The target is an acetyltransferase from Gammaproteobacteria, possibly just one domain of it.

Target sequence: MLLKESNGGHIVEIERYHDLCDPIKSHVEGCLEYGEELQDAELFEKSGLTFLSGEPLPRCWTDPHYRDHEIRSRARS

Starting nanobody, numbered sequentially along the chain: QVQLQESGGGLVQAGGSLRLSCKASGISLRNYLMTWYRQAPGKERELVALIDDYGQTFTVDSVKGRFTISRDNVQNTVYLEMNNLKPEDTAVYYCNAIDPDSSEEYWGQGTQVTVSS

Computed backbone of the complex, before any changes:
Amino acid sequence: MLLKESNGGHIVEIERYHDLCDPIKSHVEGCLEYGEELQDAELFEKSGLTFLSGEPLPRCWTDPHYRDHEIRSRARS
Amino acid sequence: QVQLQESGGGLVQAGGSLRLSCKASGISLRNYLMTWYRQAPGKERELVALIDDYGQTFTVDSVKGRFTISRDNVQNTVYLEMNNLKPEDTAVYYCNAIDPDSSEEYWGQGTQVTVSS
Repeated sequence: MLLKESNGGHIVEIERYHDLCDPIKSHVEGCLEYGEELQDAELFEKSGLTFLSGEPLPRCWTDPHYRDHEIRSRARS
Repeated sequence: QVQLQESGGGLVQAGGSLRLSCKASGISLRNYLMTWYRQAPGKERELVALIDDYGQTFTVDSVKGRFTISRDNVQNTVYLEMNNLKPEDTAVYYCNAIDPDSSEEYWGQGTQVTVSS
């Protein structure tokens, strides 16, 4: 999945999806894309990322207090 | 063997409706990040809608209020309900599944949607 940095508009390819959807995780691992070349993986603050359209990520992915108002569990594998 | 199979595409007049299906075998979609993409001729593949492993949904602004993504764990199928279709929605629609824990990614072969004016 390609996301975009809010500042500067750089493209980030997400590497670790476990953290993307978990609101407790403030960062996600991705690679900056420069031209046709991906950089080494690094951590990106999710609050600084948008979809390519410029739309913000869902609050249920980015707000660490989201679960303060409800009980939510992930299905176990 | 993991497989995703899209169906439900076709030719429809503007203002019409279609429901796309993405049926999985070899995996249970319950805990997957499921995404619909589309690719129009001469354009890059673009994200349309997603449903995450927590069941949260997102749709891009260009289809918001017209398209709805859902998941049926009993049928092991993800749907894209498309209403008030426009000629601009004409594309091949692809189903994508990502296991958030392993980051393994799967793609369907795509289904053609054509909206005539």

All structures and binding effects here come from computation, not measurement.

## Step 1: Leu33Asp

The binder's Leu33, in CDR1, rests against target Tyr17. With Leu33Asp in place, predicted binding is far looser than for the starting design, which remains the baseline. No reliable pose emerges, probably because a short, charged side chain is a poor substitute for a greasy one beside an aromatic ring.

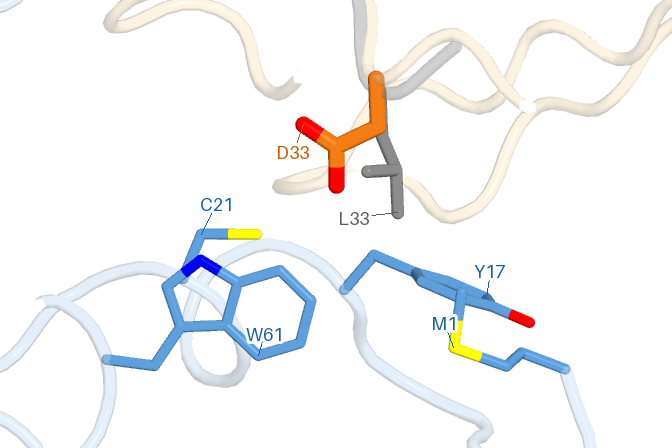
Leu33Asp overlaid on the earlier pose near target Tyr17, Cys21 and Trp61, with the old side chain gray, the new one orange and target residues blue. Throughout, dashed lines are the polar contacts of just the one model drawn; only those that persist from model to model count as bonds in the text.

## Step 2: Leu33Gln/Ser103Gln

Leu33 again starts against target Tyr17, while Ser103 in CDR3 hydrogen-bonds to the backbone of target Glu15. This variant is predicted to bind much less tightly than the baseline and is dropped. Its placement is uncertain. Losing leucine's nonpolar surface may be enough to explain that, though Gln103 could contribute.

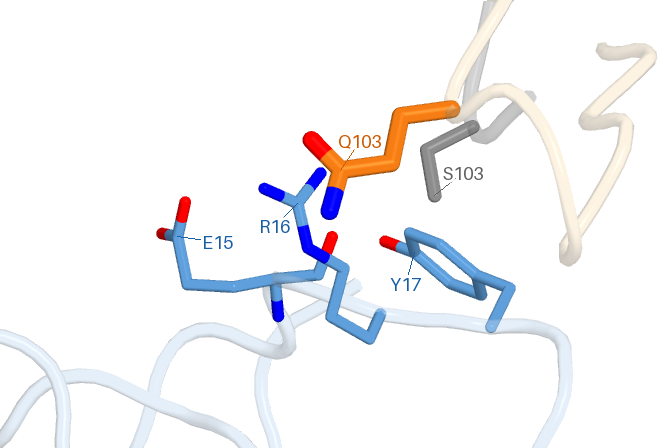
Ser103Gln overlaid on the earlier pose near target Glu15, Arg16 and Tyr17.

## Step 3: Asp101Tyr

Asp101 in CDR3 only grazes target His18. Modelled engagement stays about the same with Asp101Tyr, so the baseline stands. The tyrosine lies against His18, as binder Pro100 now does too, but that extra contact apparently adds little.

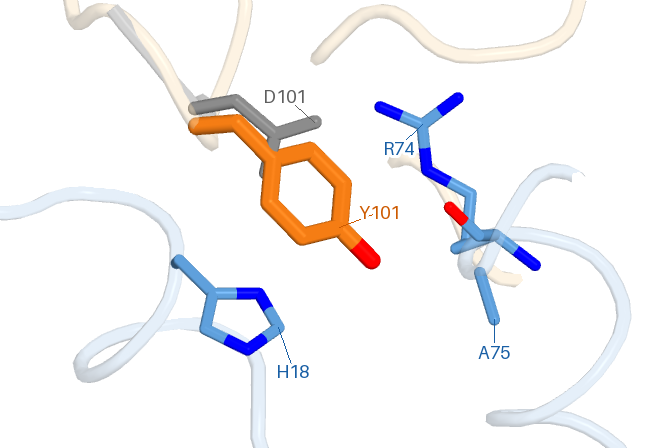
Asp101Tyr with target His18, Arg74 and Ala75.

## Step 4: Tyr54Trp/Phe58Trp

In CDR2, Tyr54 contacts target Cys21, Arg67 and Arg74, and Phe58 contacts target Phe51, Glu55 and Pro58. Consider enlarging both to tryptophan: predicted binding improves, and this becomes the baseline.

Trp54 keeps only Arg67, Trp58 keeps all its predecessor's partners, and the binder's framework Leu47 picks up target Met1. A broader ring at 58 may cover the Phe51/Pro58 patch better, but the swaps aren't tested separately.

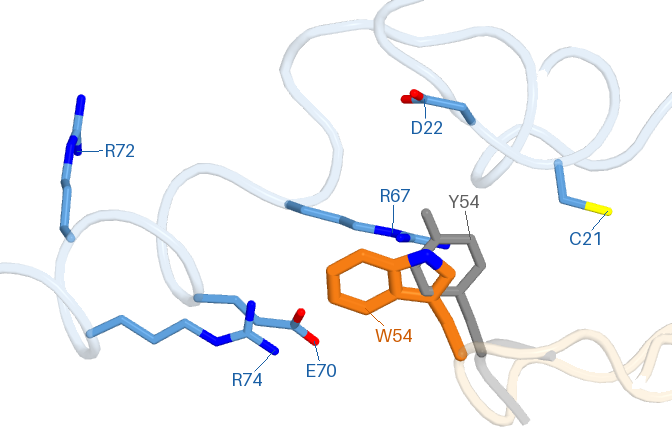
Tyr54Trp with target Cys21, Arg67, Arg74 and nearby residues.

## Step 5: Leu33Phe/Gln56Arg

Leu33 now touches target Tyr17 and Cys21. Gln56 in CDR2 sits against target Cys60 and hydrogen-bonds to Tyr66. I'd call Leu33Phe/Gln56Arg a heavy loser for predicted binding, and the baseline holds. The model can't settle on a pose. Phenylalanine may be too bulky for leucine's space, or arginine may be unwelcome near target Arg67.

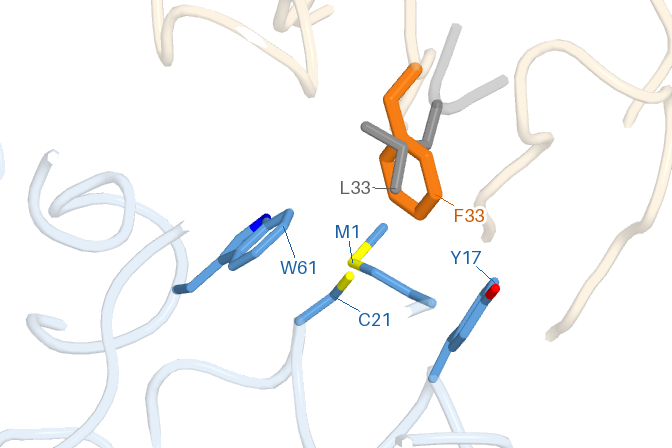
Leu33Phe with target Met1, Tyr17, Cys21 and Trp61.

## Step 6: Leu50Ile/Asp52Tyr/Ile98Thr/Ser103Asn

In CDR2, Leu50 contacts target Phe51 and Trp61, and Asp52 touches target Cys21 and Trp61, hydrogen-bonding to the latter. In CDR3, Ile98 leans on target Tyr17 and Ser103 bonds to the Glu15 backbone.

From what the model says, this set likely diminishes binding sharply, so it is discarded. There is no dependable pose to inspect. Crowding from Tyr52 and a more polar residue at 98 are both plausible causes.

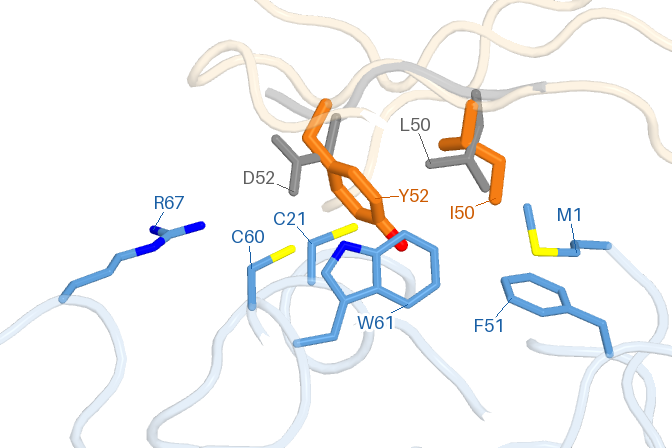
Asp52Tyr and Leu50Ile overlaid on the earlier pose near target Cys21, Phe51 and Trp61.

## Step 7: Thr35Val/Trp54Gln/Asp101Leu/Ser103Asp

Thr35 in CDR1 brushes target Met1, Trp54 rests on target Arg67, Asp101 grazes target His18, and Ser103 bonds to the target's Glu15 backbone. Once these swaps are in, the binder is expected to hold more loosely, so the baseline stays.

CDR3 gains contacts: Leu101 meets His18, Asp103 forms a salt bridge with target Arg16 and bonds to the Tyr17 backbone, and binder Glu105 also bonds to Tyr17. However, Val35 and Gln54 have no lasting partner, and binder Asp52 loses its Cys21 contact and Trp61 hydrogen bond. The CDR2 losses may outweigh the gains.

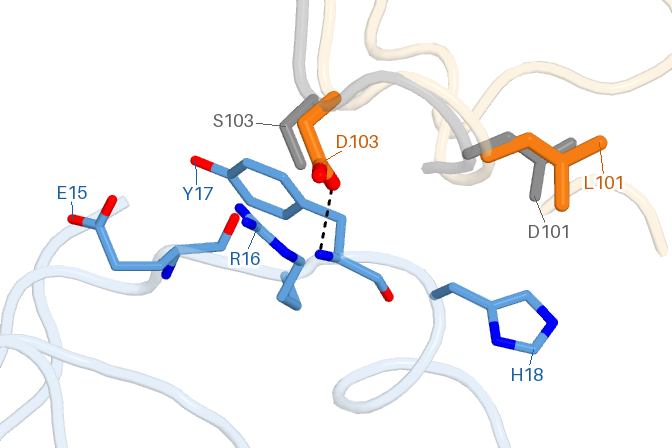
Ser103Asp and Asp101Leu with target Glu15, Arg16, Tyr17 and His18.

## Step 8: Pro100Ile

Pro100 in CDR3 lies against target Tyr17 and shares a backbone-to-backbone hydrogen bond with His18. The Pro100Ile variant is predicted to bind more tightly than the baseline and replaces it.

Isoleucine keeps that bond and contacts both Tyr17 and His18, while binder Ser103 also settles against Tyr17. The branched side chain probably adds nonpolar contact without disturbing the backbone pairing.

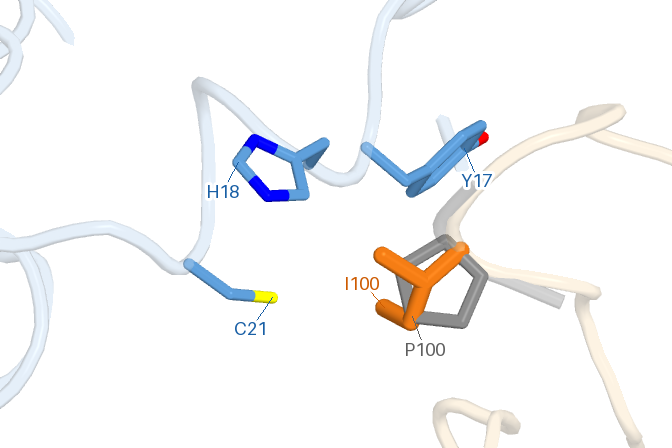
Pro100Ile with target Tyr17, His18 and Cys21.

## Step 9: Ile98Arg/Ser103Pro

Ile98 and Ser103 both touch target Tyr17, and the serine still bonds to the Glu15 backbone. Computed engagement falls steeply with Ile98Arg/Ser103Pro, and neither swap is kept. No convincing pose is found. Arginine brings charge to a nonpolar contact and proline cannot donate a hydrogen bond, so either could be responsible.

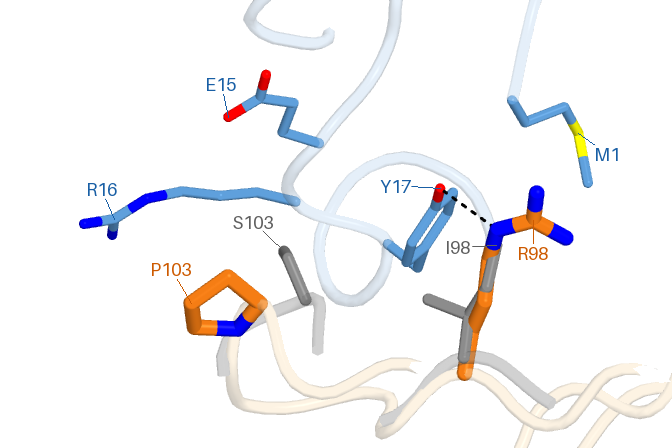
Ile98Arg and Ser103Pro with target Met1, Glu15, Arg16 and Tyr17.

## Step 10: Leu50Trp/Ser103Phe

Leu50 sits against target Phe51 and Trp61, with Ser103 at target Glu15 and Tyr17. Consider large aromatics at both positions: predicted binding gets much worse, leaving the baseline unchanged. The binder has no clear placement. I suspect tryptophan overfills the space at 50, though phenylalanine also removes the hydrogen-bonding group at 103.

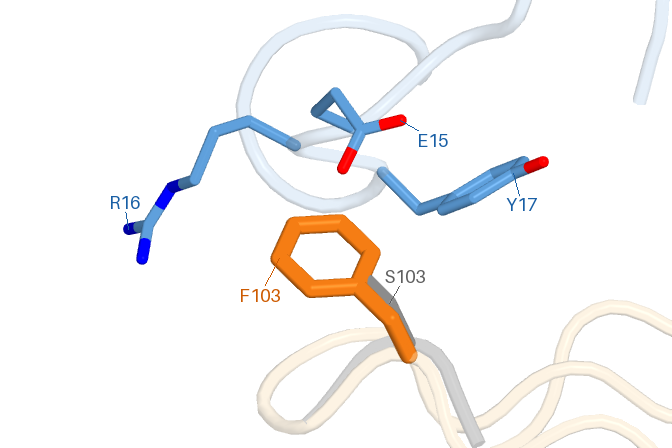
Ser103Phe overlaid on the earlier pose near target Glu15, Arg16 and Tyr17.

## Step 11: Asp52Pro/Gly55Asp/Asp101Tyr/Ser103Asn

Asp52 touches target Cys21 and hydrogen-bonds to Trp61, while Gly55 in CDR2 has no regular partner. Asp101 grazes target His18, and Ser103 contacts target Glu15 and Tyr17. I'd call this combination a winner for predicted binding, and it becomes the baseline.

Pro52 nestles against target Pro58, Cys60 and Trp61, bonding to Trp61 through its backbone. Asp55 makes a salt bridge with target Arg67, Tyr101 lies on His18, and Asn103 bonds to the backbones of both Glu15 and Tyr17. Binder Asp53 gains Cys60, while Leu33 lets go of Tyr17 and Leu47 of Met1.

Asp101Tyr was neutral alone, so the gain probably comes from some mix of proline's fit, the charge pairing and the amide's hydrogen bonds.

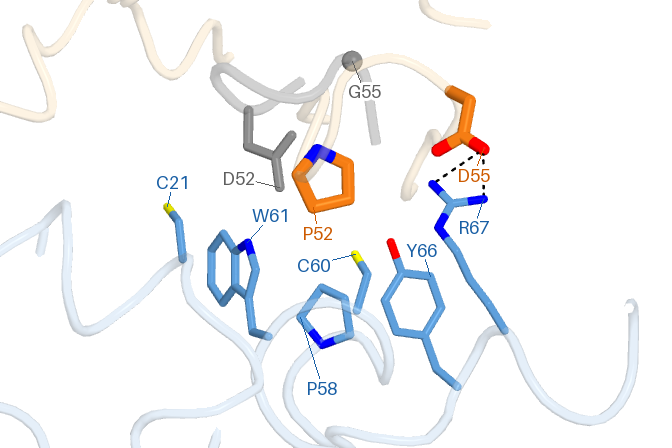
Asp52Pro and Gly55Asp with target Pro58, Cys60, Trp61 and Arg67.

## Step 12: Leu50Ile/Pro52Gly

Leu50 contacts target Phe51 and Trp61, and Pro52 sits against target Pro58, Cys60 and Trp61. According to the model, Leu50Ile/Pro52Gly likely weakens binding a great deal, so the baseline stands.

Ile50 keeps leucine's partners, but Gly52 makes no stable contact and binder Asp53 loses Cys60. That points toward the loss of proline's ring and rigidity, although a cost from isoleucine can't be excluded.

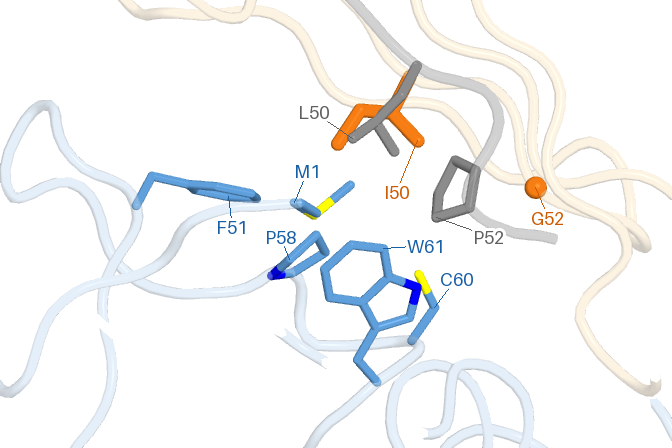
Leu50Ile and Pro52Gly with target Phe51, Pro58, Cys60 and Trp61.

## Step 13: Trp54Phe

By now Trp54 only skims target Arg67. With Trp54Phe in place, the binder is predicted to hold about as before, and the baseline keeps tryptophan. Phe54 has no consistent target contact, suggesting that this ring contributes little in the current design.

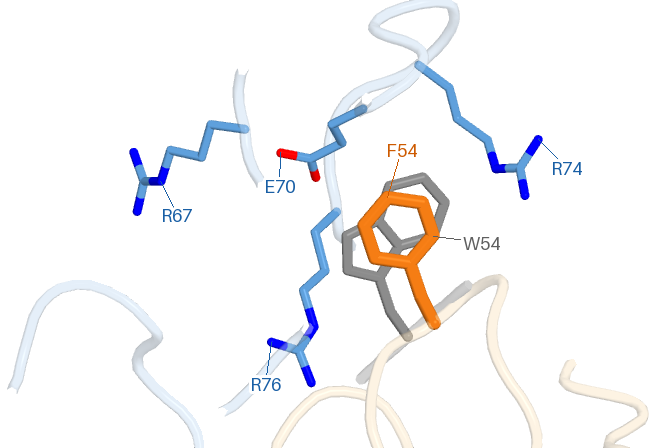
Trp54Phe with target Arg67, Glu70, Arg74 and Arg76.

## Step 14: Thr35Tyr/Leu50Tyr/Asp53Met/Asn103Phe

Thr35 brushes target Met1, and Leu50 contacts target Phe51 and Trp61. Asp53 in CDR2 touches target Cys60, hydrogen-bonds to Tyr66 and pairs with Arg67. Asn103 bonds to the target backbone at Glu15 and Tyr17.

This variant is expected to bind far less tightly than the baseline and is set aside. It yields no trustworthy pose. The swaps add bulk while removing a negative charge and hydrogen-bonding groups, so blame can't be assigned.

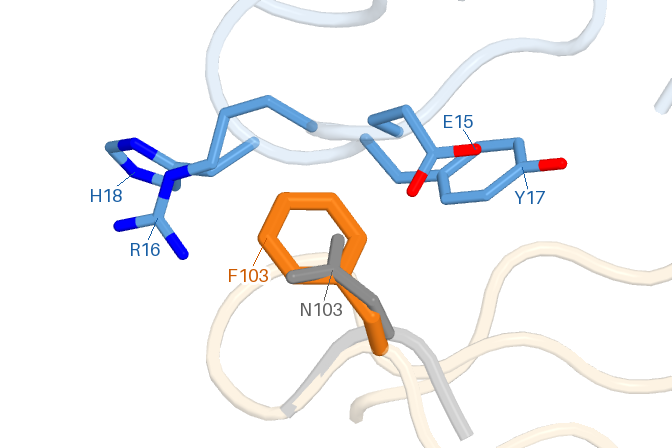
Asn103Phe overlaid on the earlier pose near target Glu15, Arg16, Tyr17 and His18.

## Step 15: Tyr101Trp

Tyr101 lies against target His18. Predicted engagement is essentially unchanged by Tyr101Trp, so tyrosine stays. Tryptophan makes the same contact, consistent with a tolerant position where more ring area buys nothing.

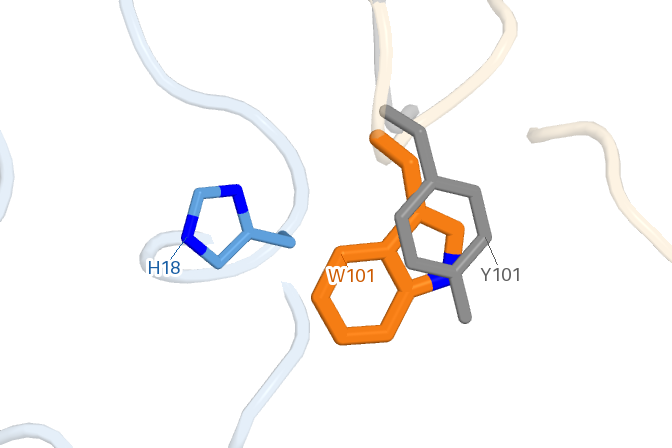
Tyr101Trp with target His18.

## Step 16: Asp55Trp/Asn103Val

Asp55 pairs with target Arg67, and Asn103 bonds to the target's Glu15 and Tyr17 backbones. Consider making both hydrophobic: modelled binding worsens greatly, and the baseline is retained.

Trp55 finds no steady partner, Val103 touches Tyr17 without the hydrogen bonds, and binder Ile100 loses its packing against His18. Greasy side chains apparently can't replace these polar links, though the two losses can't be weighed separately.

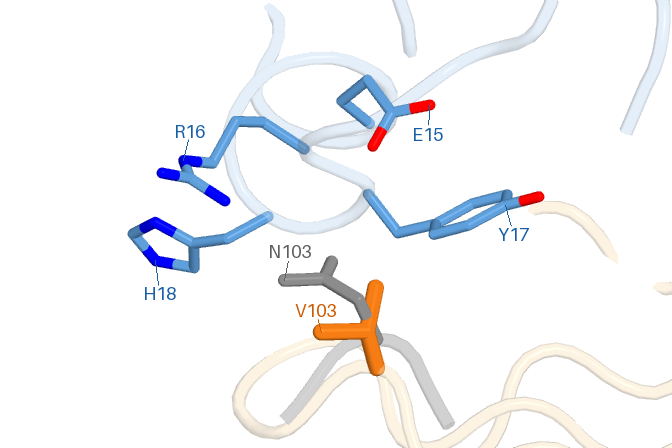
Asn103Val with target Glu15, Arg16, Tyr17 and His18.

## Step 17: Leu33Met/Thr35Gly/Leu50Asn/Asn103Thr

Leu33 now rests on target Trp61, Thr35 brushes target Met1, Leu50 contacts target Phe51 and Trp61, and Asn103 bonds to the backbone of target Glu15 and Tyr17. I'd call this set a major loser for predicted binding, and it isn't carried forward. The pose is unresolved. A polar asparagine facing aromatic rings at 50 is one suspect among several.

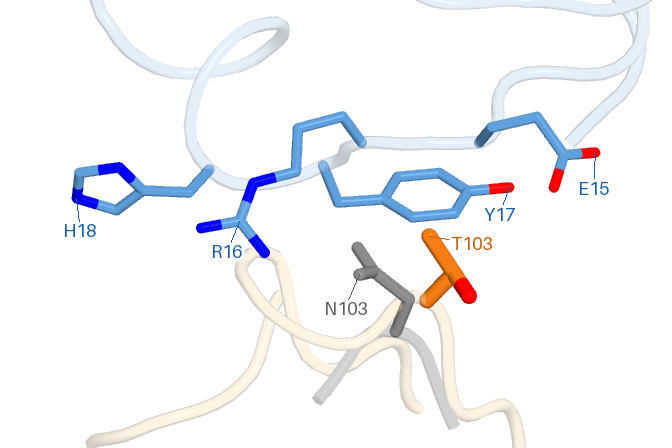
Asn103Thr overlaid on the earlier pose near target Glu15, Arg16, Tyr17 and His18.

## Step 18: Ile100Tyr/Glu105Trp

Ile100 contacts target Tyr17 and His18 and pairs with the His18 backbone, while Glu105 in CDR3 hardly reaches target Met1. The model says Ile100Tyr/Glu105Trp likely reduces binding severely, so the baseline holds.

The binder docks differently, with Tyr100 on target Met1 and Trp105 on target Pro58. The larger rings may not fit the original arrangement, and the new contacts don't seem to compensate.

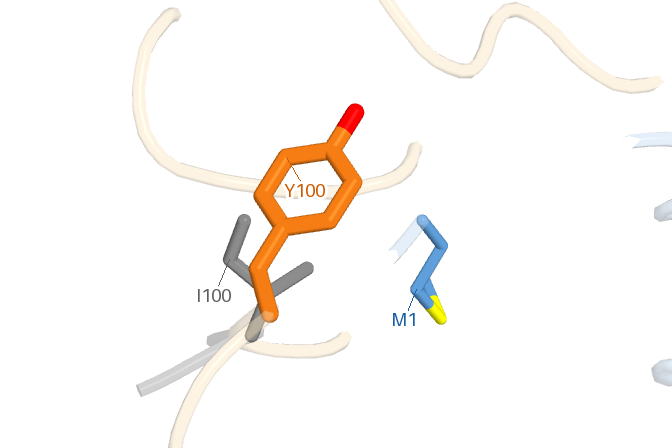
Ile100Tyr with target Met1, the old binder overlaid on the new pose.

## Step 19: Thr59Ser/Asn103Asp

Thr59 in CDR2 grazes target Glu55, and Asn103 bonds to the target's Glu15 and Tyr17 backbones. With Thr59Ser/Asn103Asp in place, predicted binding is about the same, and the baseline is kept.

Ser59 remains marginal, and binder Leu47 regains target Met1. Asp103 keeps the Tyr17 bond but trades the Glu15 bond for a salt bridge with target Arg16, which looks like a roughly even exchange.

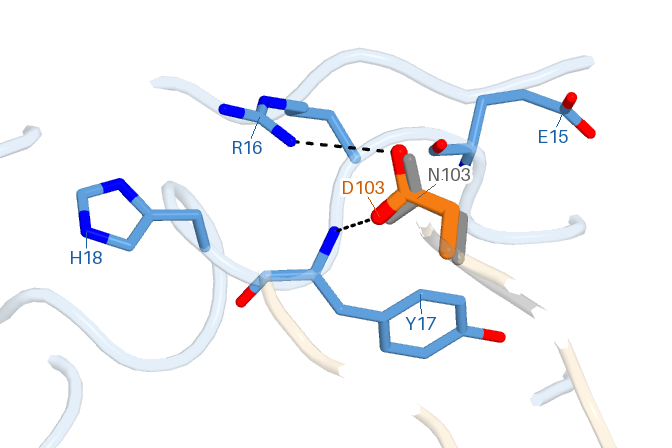
Asn103Asp with target Glu15, Arg16, Tyr17 and His18.

The best design overall comes from step 11 and carries Asp52Pro/Tyr54Trp/Gly55Asp/Phe58Trp/Pro100Ile/Asp101Tyr/Ser103Asn. It is predicted to bind far better than the start, with a confidently modelled interface.

Final sequence: QVQLQESGGGLVQAGGSLRLSCKASGISLRNYLMTWYRQAPGKERELVALIPDWDQTWTVDSVKGRFTISRDNVQNTVYLEMNNLKPEDTAVYYCNAIDIYSNEEYWGQGTQVTVSS

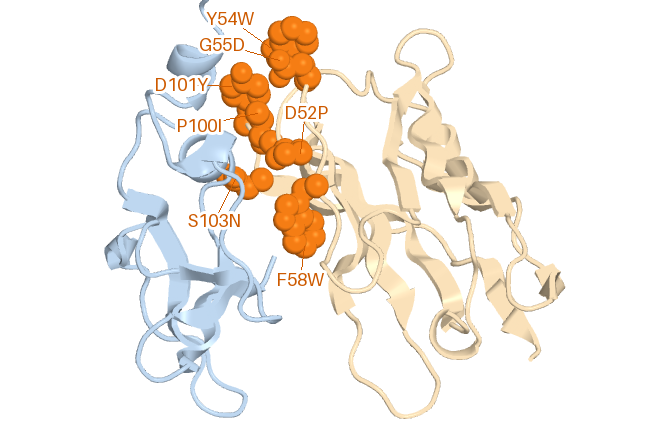
The whole final complex, with the target pale blue, the binder pale orange and side chains that differ from the start as orange spheres.

The predictions favor a binder that covers two areas of this target. Around target Phe51, Pro58, Cys60 and Trp61, they favor snug nonpolar side chains: leucine at binder positions 33 and 50, proline at 52 and tryptophan at 58. Alongside, aspartates at 53 and 55 complement target Arg67.

Along target Glu15 to His18, they favor isoleucine at binder positions 98 and 100, an intact backbone hydrogen bond from 100 to His18, and a small polar residue at 103, where asparagine and aspartate look comparable. Positions 54 and 101 accept different aromatics with little predicted effect.

Avoid charge at 33 above all, and be wary of charge at 98, glycine at 52, bulky rings at 50 or 100, and hydrophobic replacements at 55 or 103. Every variant that alters Leu33 or Leu50 is predicted to bind far worse. Most of these preferences come from combined swaps, with the clearest single-swap evidence being the predicted cost of Leu33Asp and the predicted gain from Pro100Ile.